# Side-chain changes in a nanobody against a bacterial Fido domain-containing protein

The target was a bacterial Fido domain-containing protein: MDKALILALYEDVVAASGGVFGVRDEGLLESALARPLNRFLYEGVDDLLELAATYAVGVARNHPFVDGNKRVAFIALGQFLLDNRVILTASDEEATAMMLSVATGAMDIAMLAEWLRLKSVAL

The starting binder was a 124-residue nanobody: EVQLVESGGGVVQPGRSLRLSCAASGFTLSDYVMHWVRQAPGKGLEWIGNIMLRGVIIYNPSLKSLVTISRDDSTNTLYLQMNSLRAEDTAIYYCARGGPFSMFVYNPDGAEYWGKGTLVTVSS

This is the structural model for those sequences.
Amino acid sequence: MDKALILALYEDVVAASGGVFGVRDEGLLESALARPLNRFLYEGVDDLLELAATYAVGVARNHPFVDGNKRVAFIALGQFLLDNRVILTASDEEATAMMLSVATGAMDIAMLAEWLRLKSVAL
Amino acid sequence: EVQLVESGGGVVQPGRSLRLSCAASGFTLSDYVMHWVRQAPGKGLEWIGNIMLRGVIIYNPSLKSLVTISRDDSTNTLYLQMNSLRAEDTAIYYCARGGPFSMFVYNPDGAEYWGKGTLVTVSS
Repeated sequence: MDKALILALYEDVVAASGGVFGVRDEGLLESALARPLNRFLYEGVDDLLELAATYAVGVARNHPFVDGNKRVAFIALGQFLLDNRVILTASDEEATAMMLSVATGAMDIAMLAEWLRLKSVAL
Repeated sequence: EVQLVESGGGVVQPGRSLRLSCAASGFTLSDYVMHWVRQAPGKGLEWIGNIMLRGVIIYNPSLKSLVTISRDDSTNTLYLQMNSLRAEDTAIYYCARGGPFSMFVYNPDGAEYWGKGTLVTVSS
């Protein structure tokens, strides 16, 4: 996952909404973005959707930004899927509800991976 | 009233280029994520790409080398430039207005903010 691309997409979203752009904790961001690769390399996780869910949960729960942590979690999820030729088919309302559930802890990595199986298609 | 009107379609020979337009009224294009999608005969909808509020563009990786999305804010018009057209690019092309998470989401159920489409036929 390219951190610079994630930050550029985040900047576009935050600037458009009038929010405060800023990284609250660089280490927590780096950790969240590294977690999926570490799971792939060292924990035997090779399910694309589970790896995508690891990005989203990591960013949402590590809370590395001043504003927009749910949106950045979604950006990381979406960009990873797109790089692997997968796109979400959920409505904006469904995606919003999913990310809220992730942020509150109601949805874990396994649950999110199953949601993604239902709400994504190959390009 | 929100309206999107696509134009620029027609019959074109393989290998040629074509630019489609999407004229928007009732809202400002740069306030929304705007999408191009297409539907070939007998097929489902295929997402082409989008342009975000500040101009960052995201493409379907399979089409990235063949298309360019742009926006002219002075005329409130969205464009799709298509190059090296092939018979498989024959489709009805639509522009669509998206919501806050739509940069990575393709949702066909948002039809009320779609244009009527413009037909492109690539024929030798």

The site was largely helical. It included target L9, D12 and A16 near the amino terminus, a target stretch from K70 to L82, and a strand and loop leading from I87 to helical D92. Numbering runs sequentially along each chain, with no antibody scheme. All structures were computed, and each verdict on binding is a prediction from them, not a measurement. Each variant was built on the baseline, the best design up to that point.

## 1. G110D

G110D, in CDR3, was predicted to be tolerated, and the baseline stayed. Glycine had no stable partner, and aspartate only grazed target T89, A90 and S91, perhaps too lightly to matter.

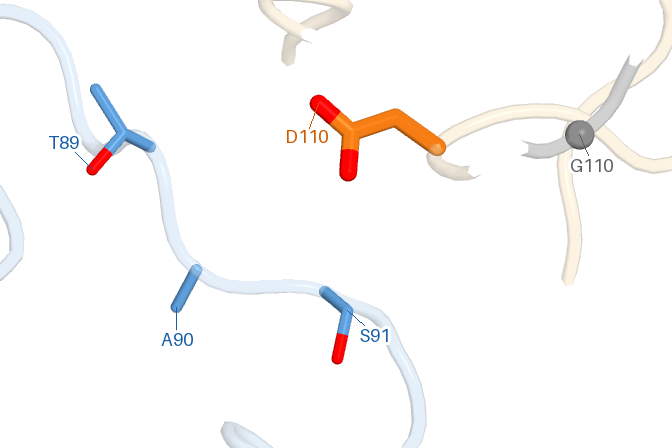
G110D beside target T89, A90 and S91, with the old binder laid onto the new pose (old side chain gray, new orange, target blue). Here and below, any dashes link polar atoms that lie close in one sampled model; the text counts only contacts that most of the models share.

## 2. G99S

G99S, also in CDR3, scored level with the baseline and was set aside. Serine turned a faint contact with target D92 into a hydrogen bond. Meanwhile, binder Y106 lost its backbone bond to target L88, so gain and loss may have cancelled.

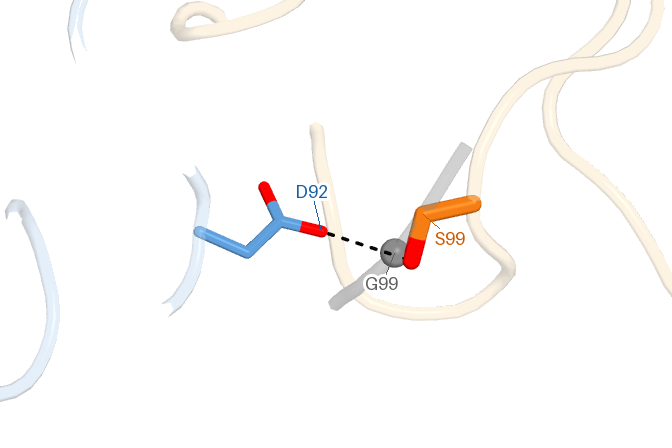
G99S near target D92.

## 3. P100Q and F101Y

Together, the CDR3 changes P100Q and F101Y were predicted to be tolerated, and neither was kept. Both new residues made backbone hydrogen bonds with target D92. Tyrosine also preserved the old ring's packing on target R71, F74 and T96 while adding D92 and A95. The extra contacts brought no evident benefit.

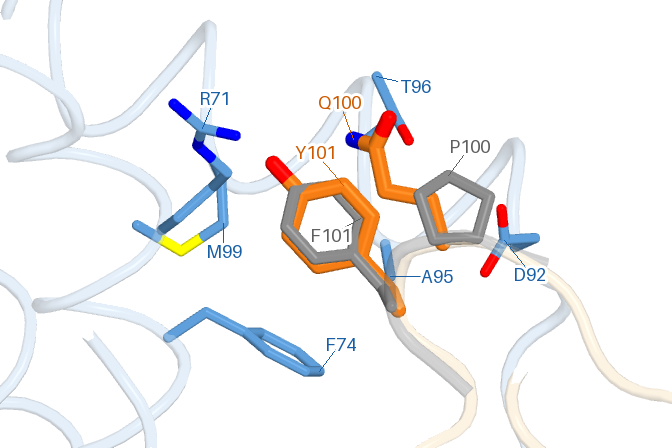
P100Q and F101Y with target R71, F74, D92, A95 and T96.

## 4. M52W

M52W, in CDR2, scored above the baseline and replaced it. Methionine had rested against target L9 and D12, whereas tryptophan reached L9, V13 and I75. Its broad ring probably covered this hydrophobic patch better than a slender, flexible chain could.

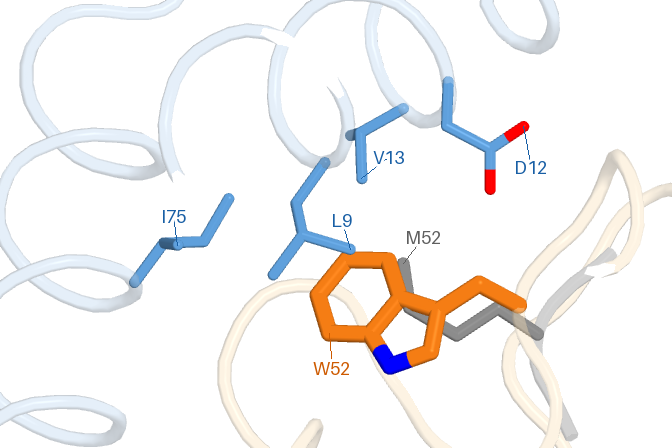
M52W among target L9, D12, V13 and I75.

## 5. F101I

The CDR3 change F101I scored about the same as the baseline, which stood. In that baseline, phenylalanine lay against target K70, R71, F74, A95, T96 and M99 and made a backbone bond with D92. Isoleucine kept only T96. The contacts do not explain why so much could go at so little cost.

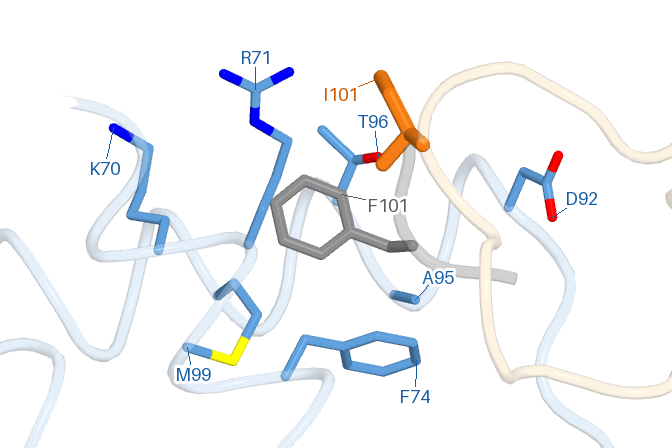
F101I with surrounding target residues, including R71, F74, T96 and M99.

## 6. R54Y and I58P

Pairing R54Y with I58P in CDR2 was predicted to be severely damaging, and both were dropped. Binder R54 had formed salt bridges with target E11 and D12, while I58 only brushed target Q79 and L82. The variant could not be placed reliably on the target. Lost charge or a backbone distorted by proline could be responsible, but the two changes were not tested separately.

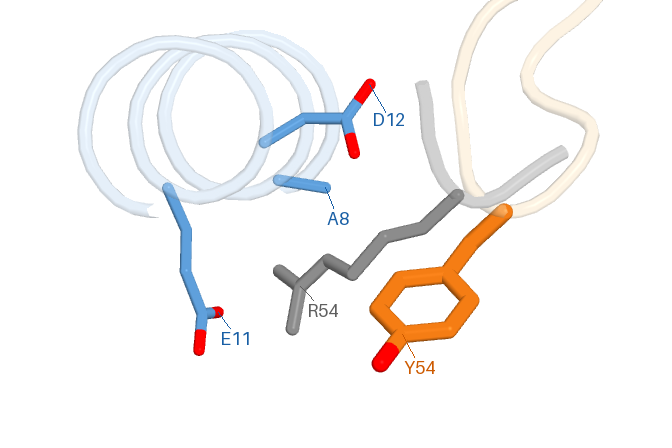
R54Y near target A8, E11 and D12, with the variant laid onto the earlier pose.

## 7. W52R

W52R scored below the baseline, so tryptophan stayed in CDR2. Arginine formed a salt bridge with target D12 but gave up L9, V13 and I75. An ion pair was apparently a poor trade for that nonpolar packing.

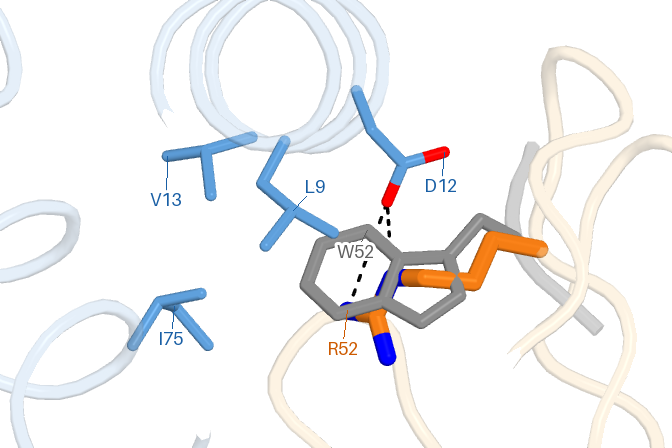
W52R among target L9, D12, V13 and I75.

## 8. F104H

In CDR3, F104H was predicted to be tolerated but was not carried forward. Phenylalanine had leaned on target G78, Q79 and L82. Histidine instead hydrogen-bonded to the backbone of target A90, while binder V105 and Y106 picked up target Q79 and L82, respectively. It looked like an even exchange.

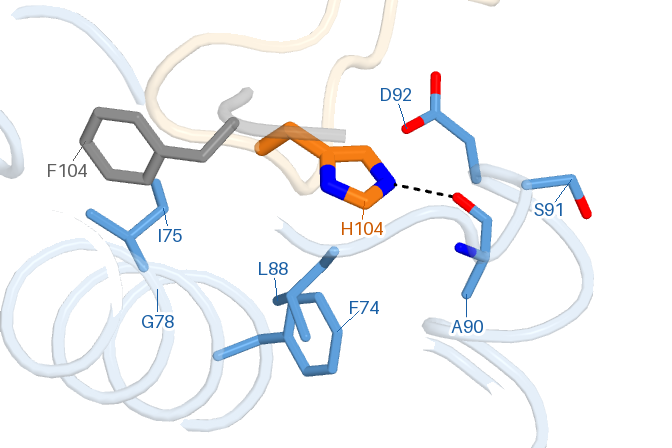
F104H with nearby target residues, including F74, G78, A90 and D92.

## 9. F104Q

F104Q scored far above the baseline and was adopted. Like histidine, glutamine left the phenylalanine's partners and bonded to the backbone of target A90, but it also packed against D92 and made a backbone hydrogen bond there. Nearby, binder M103 gained target T96 and M99, and binder Y106 bonded to the backbone of target I75. Since histidine had brought no gain, this wider settling of CDR3 probably mattered more than the A90 bond alone.

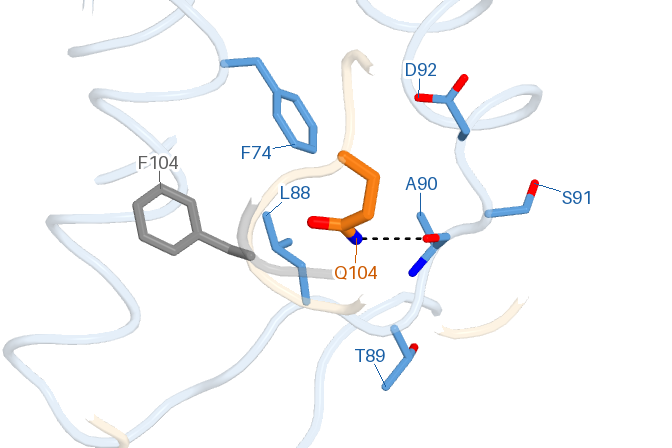
F104Q near target F74, A90 and D92, with the old binder laid onto the new pose.

## 10. L53R and G110D

Combining L53R in CDR2 with G110D in CDR3 was predicted to be advantageous, and both entered the baseline. Arginine retained leucine's packing and backbone bond with target D12, adding a salt bridge to it and contact with A16. Aspartate, replacing an unengaged glycine, hydrogen-bonded to the backbone of target D92. G110D alone had made no difference earlier, but that was before CDR3 rearranged, so the credit could not be divided.

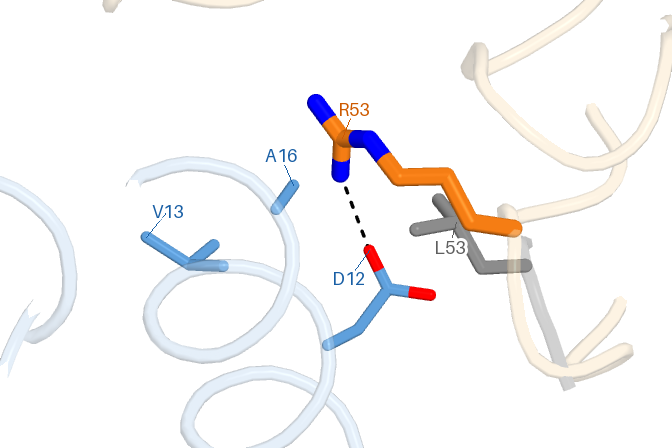
L53R beside target D12, V13 and A16.

## 11. D110Q

With D110Q, the design scored below the baseline, and aspartate was retained. Glutamine lost the bond to the backbone of target D92 and merely skimmed A90. A short carboxylate may have been better placed to accept a backbone hydrogen bond than a longer, neutral amide.

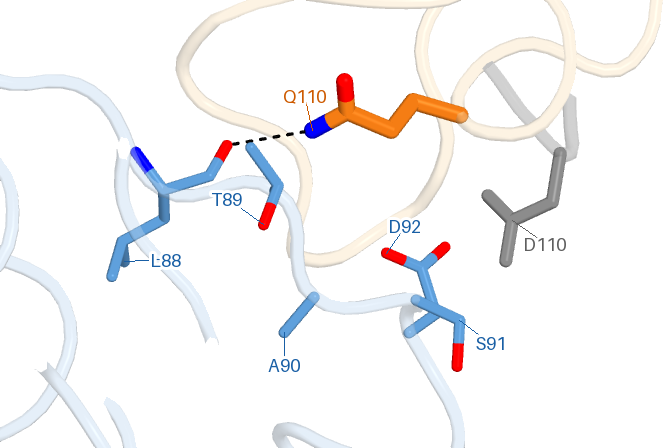
D110Q along the target stretch from L88 to D92.

## 12. W52L

W52L was predicted to be strongly damaging and was discarded. Tryptophan had spanned target L9, D12, V13 and I75, but leucine reached only D12. Binder V56 and I58 also lost their contacts with target L9 and L5. Hydrophobic character alone seemed insufficient here without the ring's reach.

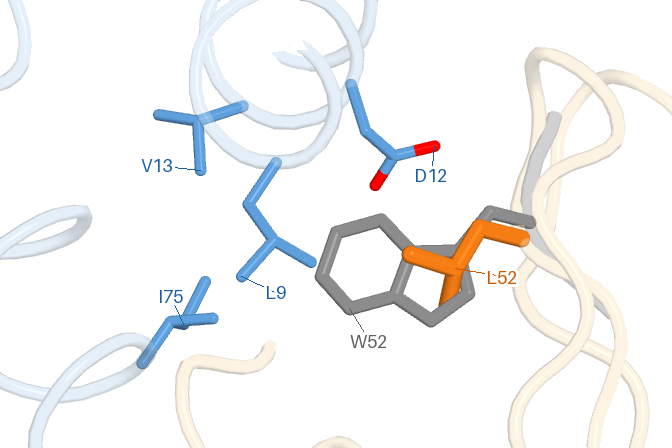
W52L among target L9, D12, V13 and I75.

## 13. R53E

The CDR2 charge reversal R53E scored far below the baseline, which kept its arginine. The backbone bond with target D12 survived, but the salt bridge gave way to two negative charges close together. Glutamate did pair with target R71, though apparently not well enough to offset the lost attraction and likely repulsion.

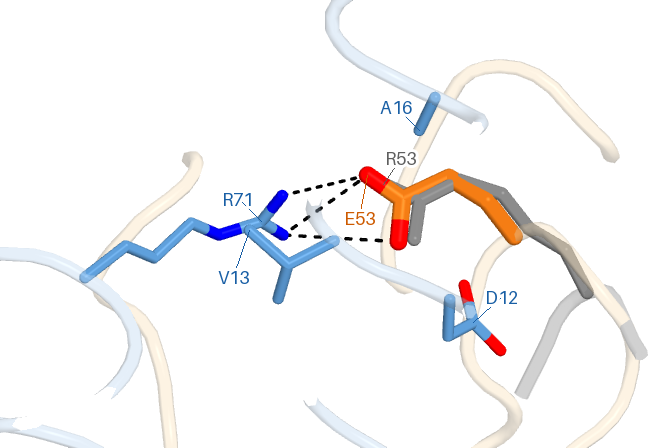
R53E with target D12, V13, A16 and R71.

## 14. S102A

S102A, in CDR3, was predicted to be tolerated and left the baseline in place. Serine had scarcely met target D92, and alanine made only glancing contact with R71 and D92. The hydroxyl seemed to contribute little.

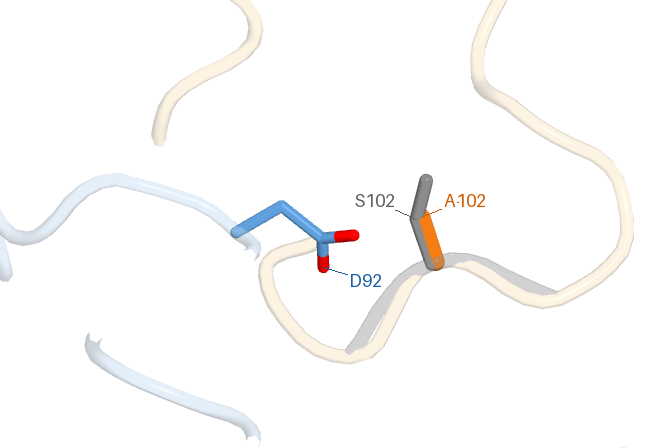
S102A near target D92.

## 15. Q104E

Q104E was predicted to be damaging and was not kept. Glutamine had packed against target F74 and D92, with hydrogen bonds to A90 and D92. Glutamate, despite its similar shape, held no lasting contact. Its charged side chain cannot donate a hydrogen bond, and target D92 may have repelled it.

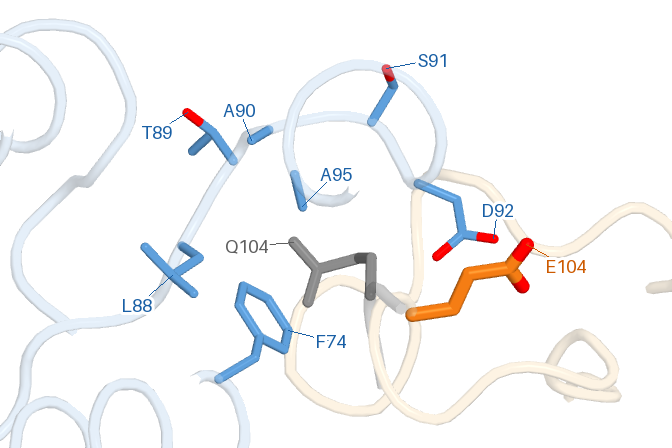
Q104E with nearby target residues, including F74, A90 and D92.

## 16. M103N

M103N, in CDR3, scored below the baseline, so methionine remained. It had nestled among target K70, R71, F74, A95, T96 and M99, with a backbone bond to D92. Asparagine touched only R71, probably being too short and polar to fill that space.

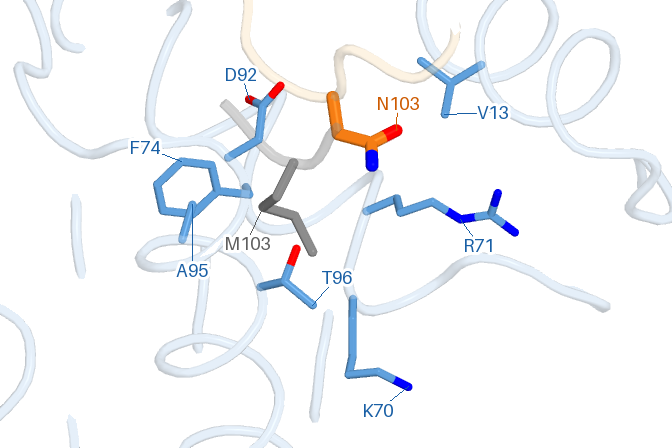
M103N with surrounding target residues, including K70, R71, F74, A95 and T96.

## 17. Y106I

The CDR3 change Y106I was predicted to be damaging and was rejected. Tyrosine had lain across target F74, G78, Q79 and L82, hydrogen-bonding to Q79 and the backbones of I75 and Q79. Isoleucine met target I87 instead, and the binder shifted its pose. Ring and hydroxyl went together, so either loss may have mattered.

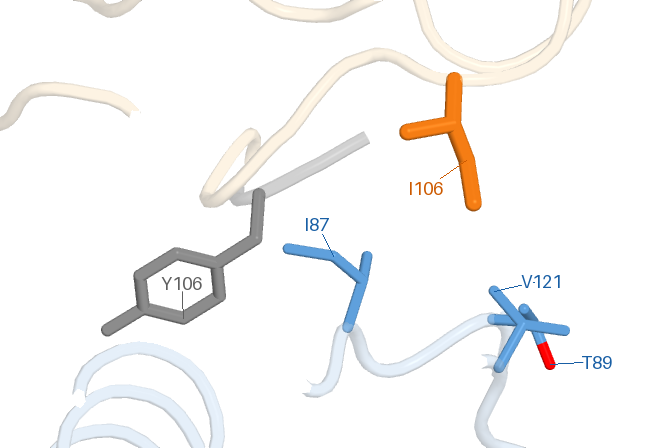
Y106I near target I87, T89 and V121, with the old binder laid onto the new pose.

## The resulting design and what the target favored

The best design carried M52W, L53R, F104Q and G110D. It scored far above the start, with a confidently predicted interface.

Its sequence was: EVQLVESGGGVVQPGRSLRLSCAASGFTLSDYVMHWVRQAPGKGLEWIGNIWRRGVIIYNPSLKSLVTISRDDSTNTLYLQMNSLRAEDTAIYYCARGGPFSMQVYNPDDAEYWGKGTLVTVSS

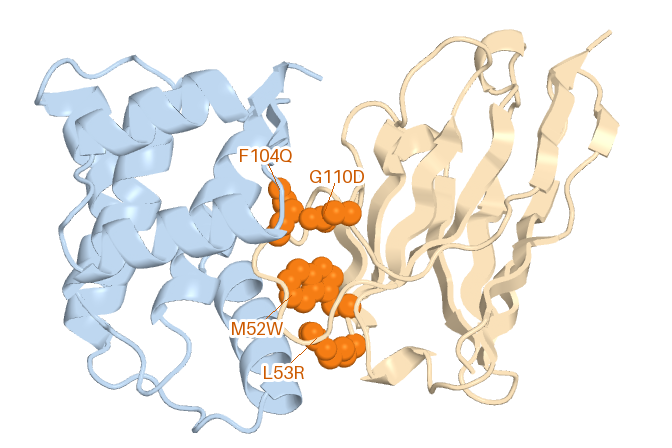
The final complex, with the target pale blue, the binder pale orange and the side chains changed from the start as orange spheres.

In CDR2, the predictions favored a large aromatic residue at 52 to cover target L9, V13 and I75, and a positive charge at 53 facing target D12. Binder R54 paired with target E11, although its contribution was never isolated.

In CDR3, they favored a long nonpolar chain at 103, a neutral amide at 104 beside target A90 and D92, and tyrosine at 106 against the target helix around Q79. With those in place, aspartate was preferred to glutamine at 110. The changes tried at binder positions 99 through 102 made little difference, even when they added hydrogen bonds.

The predictions argued against leucine or arginine at binder position 52, a short polar residue at 103, isoleucine at 106, and the pairing of R54Y with I58P. They also disfavored negative charge at 53 and 104, where the target already presented an aspartate.